# Editing a minibinder against an HMA domain-containing protein

The target is an HMA domain-containing protein from Cardiobacteriaceae.

Target sequence: MPQTLYHASGLTADNADKLKDAGMNVPGVKWVNINNGNIVVTHEDDFDVDAFAAALRGADGSVSLSR

Starting binder sequence: SLMSPKEFKETMKEVAKFSKNAEENMKYVDSLSEDEAKELIEEFADLGIELKEGDTAEDIMLKMVNYIKETGEIPPIMLNFMDEETLKEWVKNQ

In silico complex, binder last:
């Protein structure tokens, strides 16, 4: 099962659970692991890398993701 | 002989315990089914990292570190078990 790494800014202890929940709702996502500015997504092959980033930005506008 | 899915989960949980984000990484390991663990063992093997029966947490750390030293890259599969900072530190010290 593939993994995708995002580098993130704006991650805090206060928003991590919200962002994890938002990411887990994206189609094809199996697990979201958040580690100090890194988000590792375990997902199916049909996973949309841009849709995931948009979902997290939608959940918290102060978060910025890059790959 | 590669480790079993059960041995993989037990040993990778030990790897995760020593990461700077131990609680989250241990939760990931606990979330794995045996089928998912088998897939991950095979994914490590596809990278050339054979997780052998009897390998310790330190043995696995050194295999990951050697891969990073040889390739210059940290594959995302490693980052569910160990933080990037600790991996880079081991790379510098080997």
């Amino acid at each position: 099962m593939p993994q995708t790494l995002y580098h993130a800014s704006g991650l805090t202890a206060d928003n991590a659970d919200k962002l994890k929940d938002a990411g887990m709702n994206v189609p094809g996502v199996k697990w979201v692991n958040i580690n100090n500015g890194n988000i590792v997504v375990t997902h199916e092959d049909d996973f949309d890398v841009d849709a995931f980033a948009a979902a997290l930005r939608g959940a918290d506008g102060s978060v910025s993701l890059s790959r | 002989s590669l480790m079993s899915p059960k041995e993989f989960k037990e040993t990778m949980k030990e790897v995760a315990k020593f990461s700077k984000n131990a609680e989250e990484n241990m939760k990931y390991v606990d979330s794995l089914s045996e089928d998912e663990a088998k897939e991950l063992i095979e994914e490590f093997a596809d990278l050339g990292i054979e997780l052998k029966e009897g390998d310790t947490a330190e043995d696995i750390m050194l295999k990951m570190v050697n891969y990073i030293k040889e390739t210059g890259e940290i594959p995302p599969i490693m980052l569910n078990f160990m933080d990037e900072e600790t991996l880079k530190e081991w790379v510098k010290n080997q």

Nothing here is measured in an assay; all structures and effects on binding are a model's predictions.

## Step 1: N25R+E43S

Is N25R+E43S a predicted upgrade for binding over the starting binder, our first template? No, it's a predicted downgrade. The edits add a positive charge to binder helix 2 and remove a negative one from helix 3. Neither design docks reliably, so contacts cannot explain the result, and the template stays.

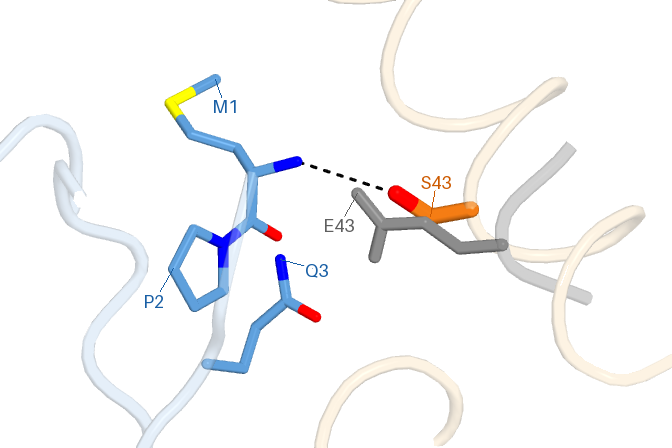
E43S, with the old side chain in gray, the new one in orange and target M1, P2 and Q3 in blue. The close-ups each come from a single predicted structure, whose polar contacts are dashed; only those that persist from model to model count as bonds in the text.

## Step 2: E39D+P76G

Would you expect E39D+P76G to help the binder engage the target? No, predicted engagement seems unaffected. An acidic side chain in helix 3 shortens, and a rigid proline in helix 5 becomes flexible glycine. The binder's placement remains uncertain, and neither edit is kept.

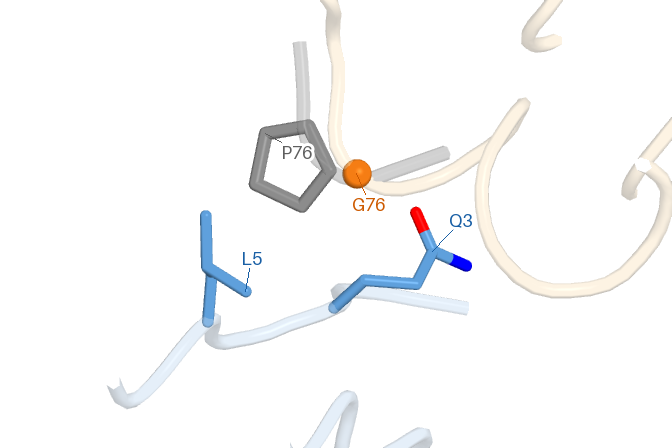
P76G, shown with target Q3 and L5.

## Step 3: S31G+L40H

Suppose you might order S31G+L40H: should it bind better or worse than the template? Worse; predicted binding drops. Glycine may loosen helix 2, and histidine makes a hydrophobic spot on helix 3 more polar, but there is no dependable pose to check either idea against. Both edits are dropped.

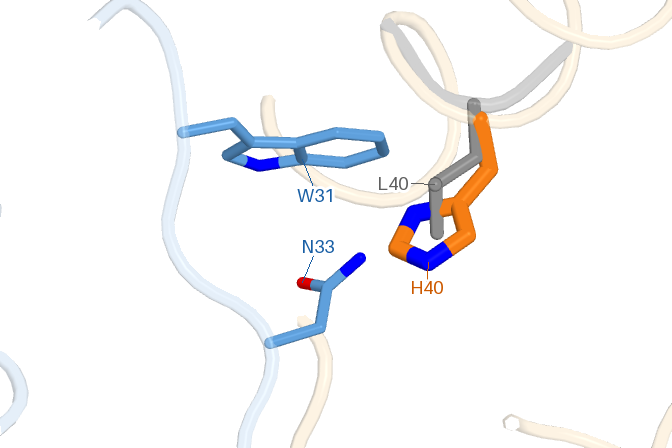
L40H with target W31 and N33, the old binder overlaid on the new pose.

## Step 4: N25H+E36T

Is N25H+E36T an upgrade in modelled binding? No, it's modelled as a downgrade. Helix 2 trades an amide for a ring, while helix 3 trades an acid for threonine, which generally suits helices less well. With the docking still unsettled, the cause is unclear, and we keep the starting binder.

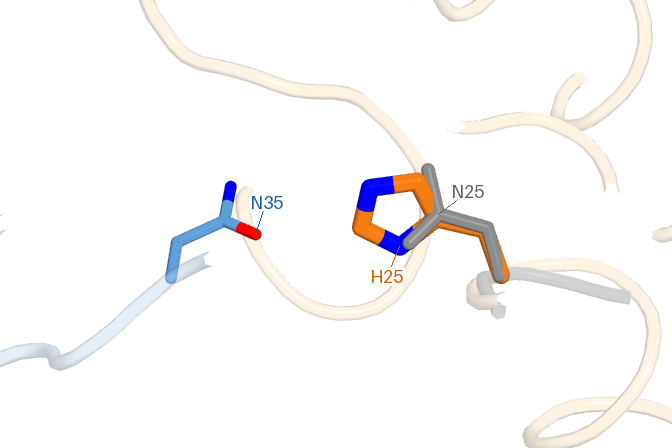
N25H with target N35, the old binder overlaid on the new pose.

## Step 5: E43Q+W90E

Would you expect E43Q+W90E to help engagement? Yes, it is predicted to help greatly. The binder now takes a well-defined pose, although its Q43 in helix 3 only grazes target M1 and Q3, and its E90 in helix 6 has no lasting target contact.

These contacts hardly explain so large a gain. A neutral amide may suit the target's N-terminus, or replacing the tryptophan may disfavor a competing arrangement, but the edits cannot be judged separately. Both carry forward in the new template.

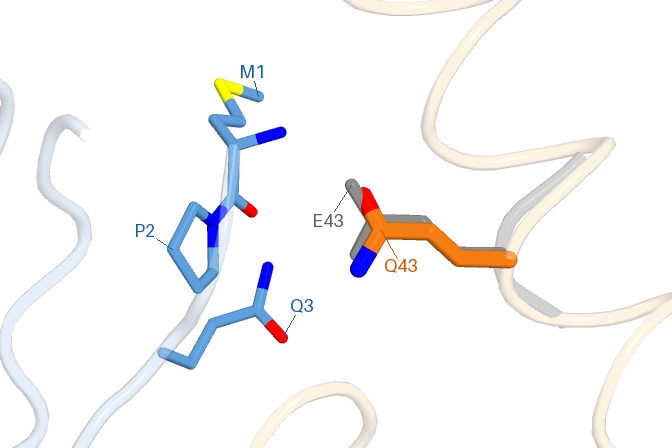
E43Q, shown with target M1, P2 and Q3.

## Step 6: E36M+I77A

If you ordered E36M+I77A, should you expect better or worse binding? Much worse; predicted binding falls sharply. Binder E36 in helix 3 rests against target M1 and forms a salt bridge with target K30, and methionine does neither. In helix 5, alanine replaces I77's packing against target Q3 with a backbone hydrogen bond.

The pose shifts. Binder N25 gains a hydrogen bond to target N35, but binder L40, L79 and N80 lose contacts with target M1, V40 and T42, respectively. The template stays.

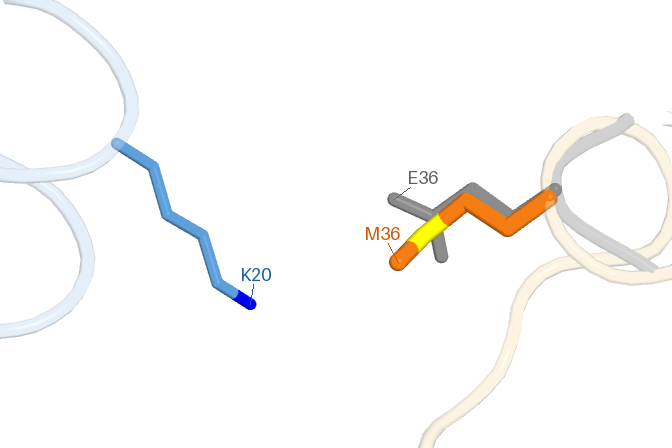
E36M with target K20, the old binder overlaid on the new pose.

## Step 7: L40D+L79G

Is L40D+L79G a predicted upgrade over the template? No, it's a large downgrade in predicted binding. Binder L40 lies against target M1, whereas aspartate only brushes target Q3. Binder L79 in helix 5 covers L5 and V40 on the target's strands, whereas glycine offers just a backbone hydrogen bond to target N35. Giving up two hydrophobic contacts probably costs more than new hydrogen bonds repay, and neither edit is kept.

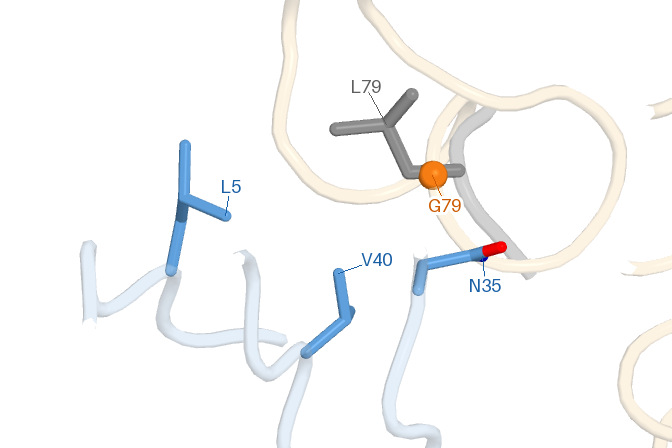
L79G, shown with target L5, N35 and V40.

## Step 8: Y28F+L40F

Would you expect Y28F+L40F to help the binder engage? No, it should hinder engagement badly. At binder position 28 in helix 2, phenylalanine keeps tyrosine's contact with target W31 and adds target T42, while binder F40 still meets target M1. Elsewhere, binder P76 leaves target Q3 and binder N80 loses its hydrogen bond to target N33. Extra bulk at position 40 may be nudging helix 5 out of place. We discard the pair.

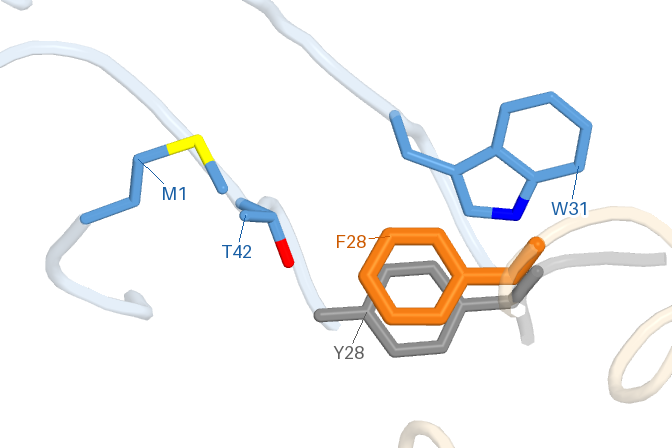
Y28F, shown with target M1, W31 and T42.

## Step 9: E36D+N80Q

You are weighing an order for E36D+N80Q: should it bind better or worse? Far worse, by prediction. The shorter binder D36 retains both target M1 and the salt bridge to target K30. Binder N80 in helix 5 hydrogen-bonds to target N33 and T42, but the longer glutamine keeps only the T42 bond and leans on target Q3. Both edits preserve chemistry, which suggests that reach matters too. The template is unchanged.

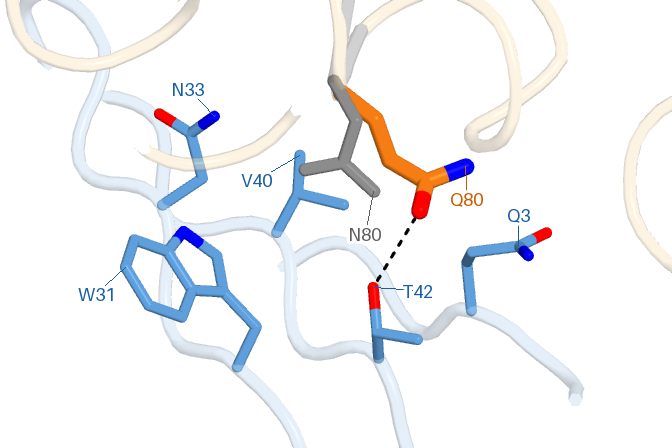
N80Q, shown with target Q3, W31, N33, V40 and T42.

## Step 10: K27F+Q43F

Is K27F+Q43F an upgrade for computed binding? No, it computes as a steep downgrade. In the template, binder K27 in helix 2 lies against target W31, and binder Q43 skims target M1 and Q3. With two phenylalanines, the binder no longer finds a reliable pose. Rigid rings may fit poorly where flexible polar chains sit, though either edit could be responsible. Both are dropped.

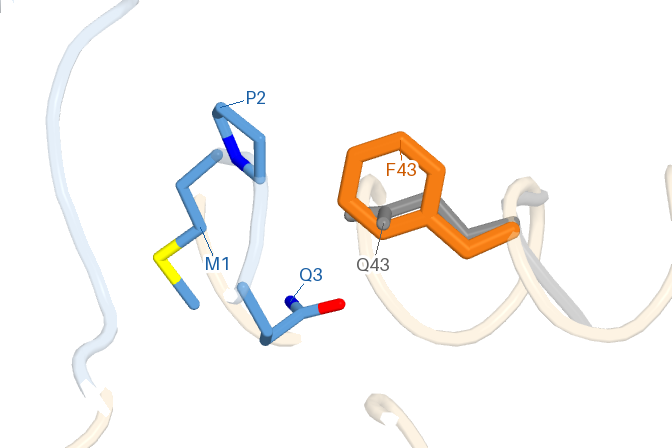
Q43F with target M1, P2 and Q3, the variant overlaid on the template's pose.

## Step 11: L79A+N80L

Would you expect L79A+N80L to aid engagement? No, it is predicted to hinder it severely. Binder A79 scarcely reaches target L5 and V40, which leucine covers. Binder L80 touches target Q3 and V40, but its side chain cannot make asparagine's hydrogen bonds to target N33 and T42. Packing on target W31 and M1 also thins, and new hydrogen bonds to target N35 and H7 apparently fail to compensate. We keep the template.

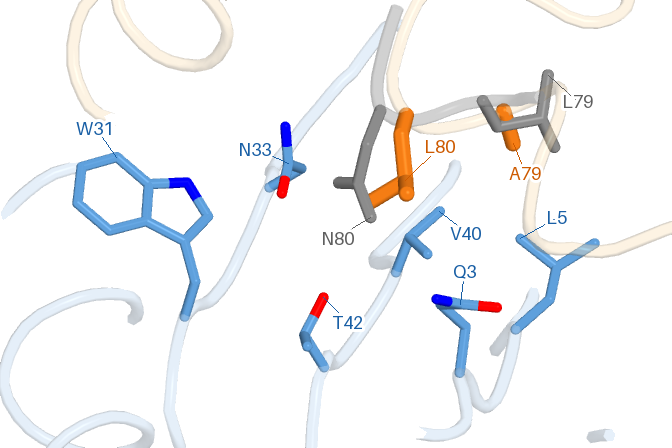
L79A+N80L, shown with target Q3, L5, W31, N33, V40 and T42.

## Step 12: Y28R+L40A

Before ordering Y28R+L40A, would you predict better or worse binding? Much worse; modelled binding plunges. Binder Y28 and L40 sit against target W31 and M1, respectively. With the ring changed to a charged chain and the leucine cut to a methyl group, no clear pose emerges, plausibly because two nonpolar supports go at once. Neither edit carries forward.

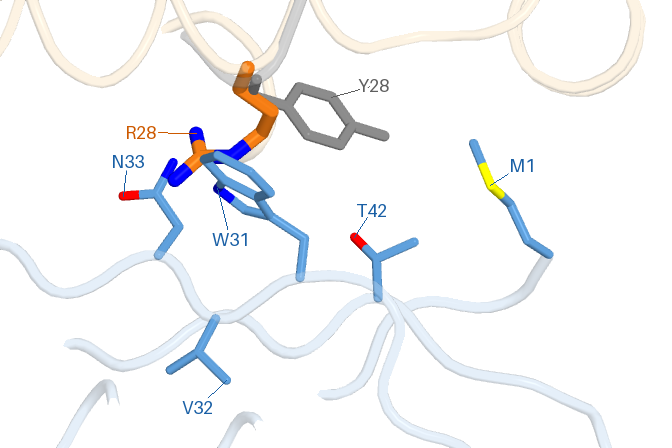
Y28R with target M1, W31, V32, N33 and T42, the variant overlaid on the template's pose.

## Step 13: E24I+S31E

Is E24I+S31E a predicted upgrade for binding? No, it's a major predicted downgrade. Binder E24 in helix 2 forms a salt bridge with target K20, and both packs against and hydrogen-bonds to target W31. Isoleucine merely grazes target N33 and I34.

Binder E31 touches target W31 as serine does, but binder N80 loses both hydrogen bonds. Binder K27 also ends up near target K20, so a charge attraction seems to give way to repulsion. The template stands.

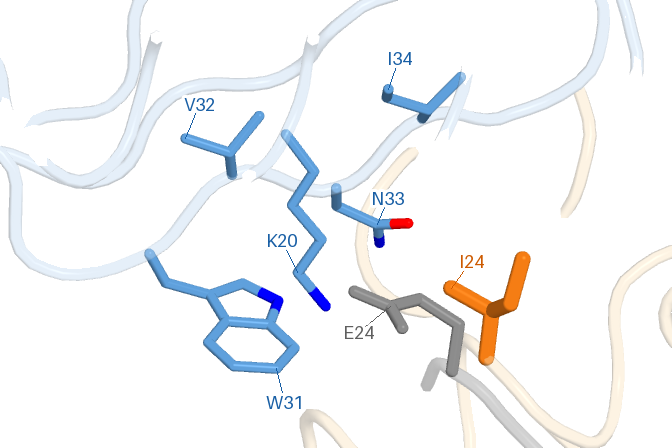
E24I, shown with target K20, W31, V32, N33 and I34.

## Step 14: E39P+L79T

Would you expect E39P+L79T to help the binder engage the target? No, it should hinder engagement greatly. Binder E39 rests on target M1 and hydrogen-bonds to its backbone, while binder L79 covers target L5 and V40. The variant cannot be placed with confidence. Proline may distort helix 3, and threonine is probably too short and polar to replace leucine. We drop both.

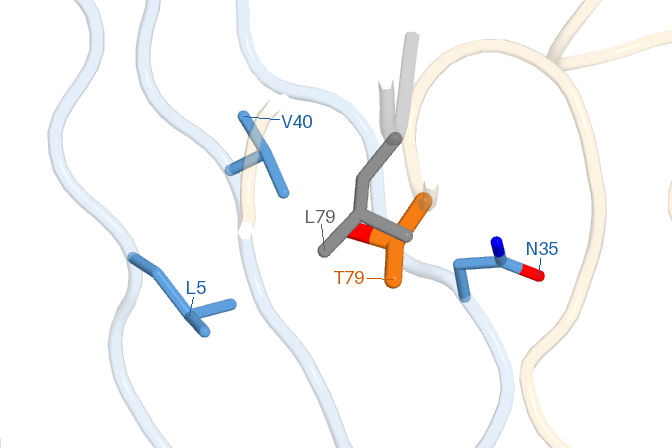
L79T, shown with target L5, N35 and V40.

## Step 15: E36F+I77Q

Say E36F+I77Q is on your order form: should it bind better or worse? Far worse; predicted binding drops steeply. Binder F36 touches target M1 and T42 but cannot form glutamate's salt bridge with target K30. Binder Q77 only brushes target Q3, where isoleucine packs. Hydrogen bonds appear to target N35 and Q3, yet binder L40, L79 and N80 lose the same contacts as in step 6, suggesting that one or both edited residues help seat the wider interface. The template stays.

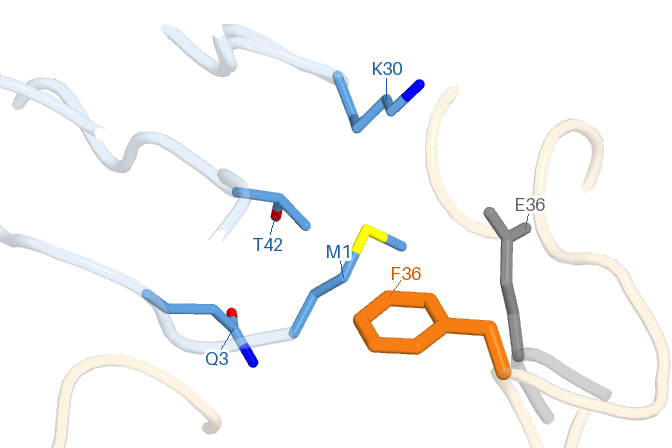
E36F, shown with target M1, Q3, K30 and T42.

## Step 16: Y28I+L40R

Is Y28I+L40R an upgrade in modelled binding? No, it's modelled as a large downgrade. Isoleucine removes the flat ring facing target W31, and arginine puts a charge where leucine meets target M1. As in step 12, the docking becomes uncertain, which fits a need for an aromatic at 28, a leucine at 40, or both. Neither edit is kept.

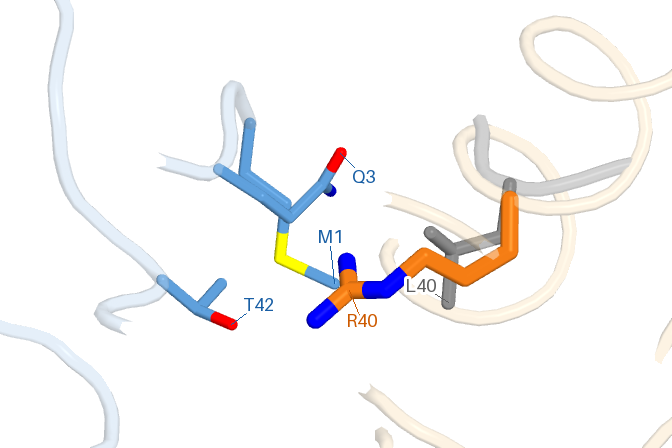
L40R with target M1, Q3 and T42, the variant overlaid on the template's pose.

## Step 17: L40F+Q94N

Would you expect L40F+Q94N to help engagement? No, it is predicted to hinder it greatly. The binder's last residue has no stable target contact in either form. Binder F40 still meets target M1, but binder K27 leaves target W31 and binder N80 loses its bond to target N33. Step 8 shares both L40F and that broken bond, making the larger ring the likelier cause. We keep the template.

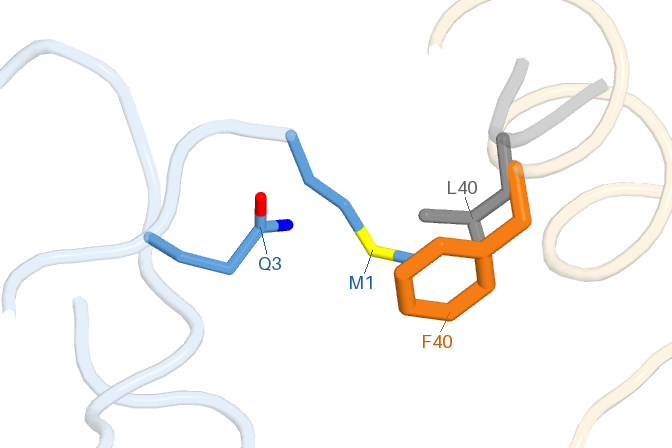
L40F, shown with target M1 and Q3.

## Step 18: L2K+Y28F

If you are deciding whether to order L2K+Y28F, should it bind better or worse? Better; predicted binding improves. Binder position 2, in a loop, makes no lasting target contact as leucine or lysine. Binder F28 keeps target W31 and adds target T42, so losing the hydroxyl may let the ring settle more snugly, though L2K could also contribute. This points further to L40F as the problem in step 8. Both edits join the template.

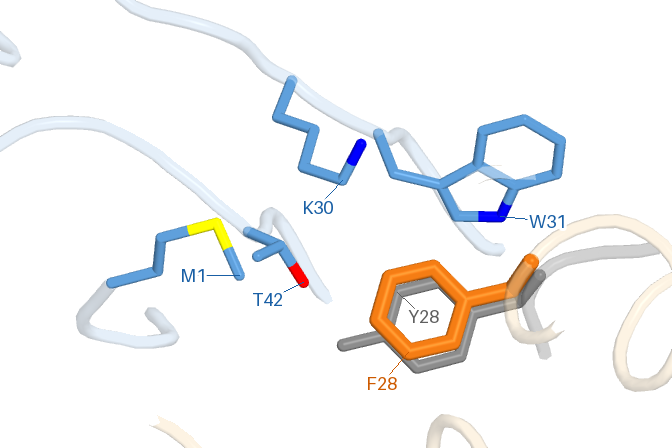
Y28F, shown with target M1, K30, W31 and T42.

## What this target wants from a binder

The best design is the starting binder with L2K+Y28F+E43Q+W90E. It has a confidently modelled interface and is predicted to bind far better than the start.

Final sequence: SKMSPKEFKETMKEVAKFSKNAEENMKFVDSLSEDEAKELIEQFADLGIELKEGDTAEDIMLKMVNYIKETGEIPPIMLNFMDEETLKEEVKNQ

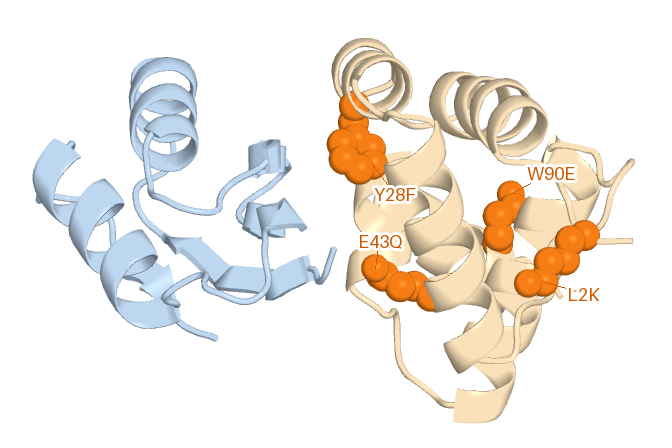
The whole final complex, with the target in pale blue, the binder in pale orange and the side chains that differ from the start as orange spheres.

The predictions favor three nonpolar contacts: an aromatic at binder position 28 against target W31, flanked by binder E24 and K27; leucine at 40 against target M1; and leucine at 79 against target V40. Beside the last, binder P76 and I77 cover target L5 and Q3.

Around these, they favor polar side chains of matching charge and reach. Binder E24 and E36 pair with target K20 and K30, and binder N80 bridges target N33 and T42. Binder E39 and Q43 hydrogen-bond to the backbone of target M1, with Q43 also reaching target Q3.

Because every edit comes paired with another, preferences at single positions remain inferences. Still, the predictions argue against shrinking binder L79, making position 40 bulkier, smaller or charged, removing the ring at 28, neutralizing the acids at 24 and 36, or replacing N80. They favor preserving this packing over trading it for new hydrogen bonds elsewhere.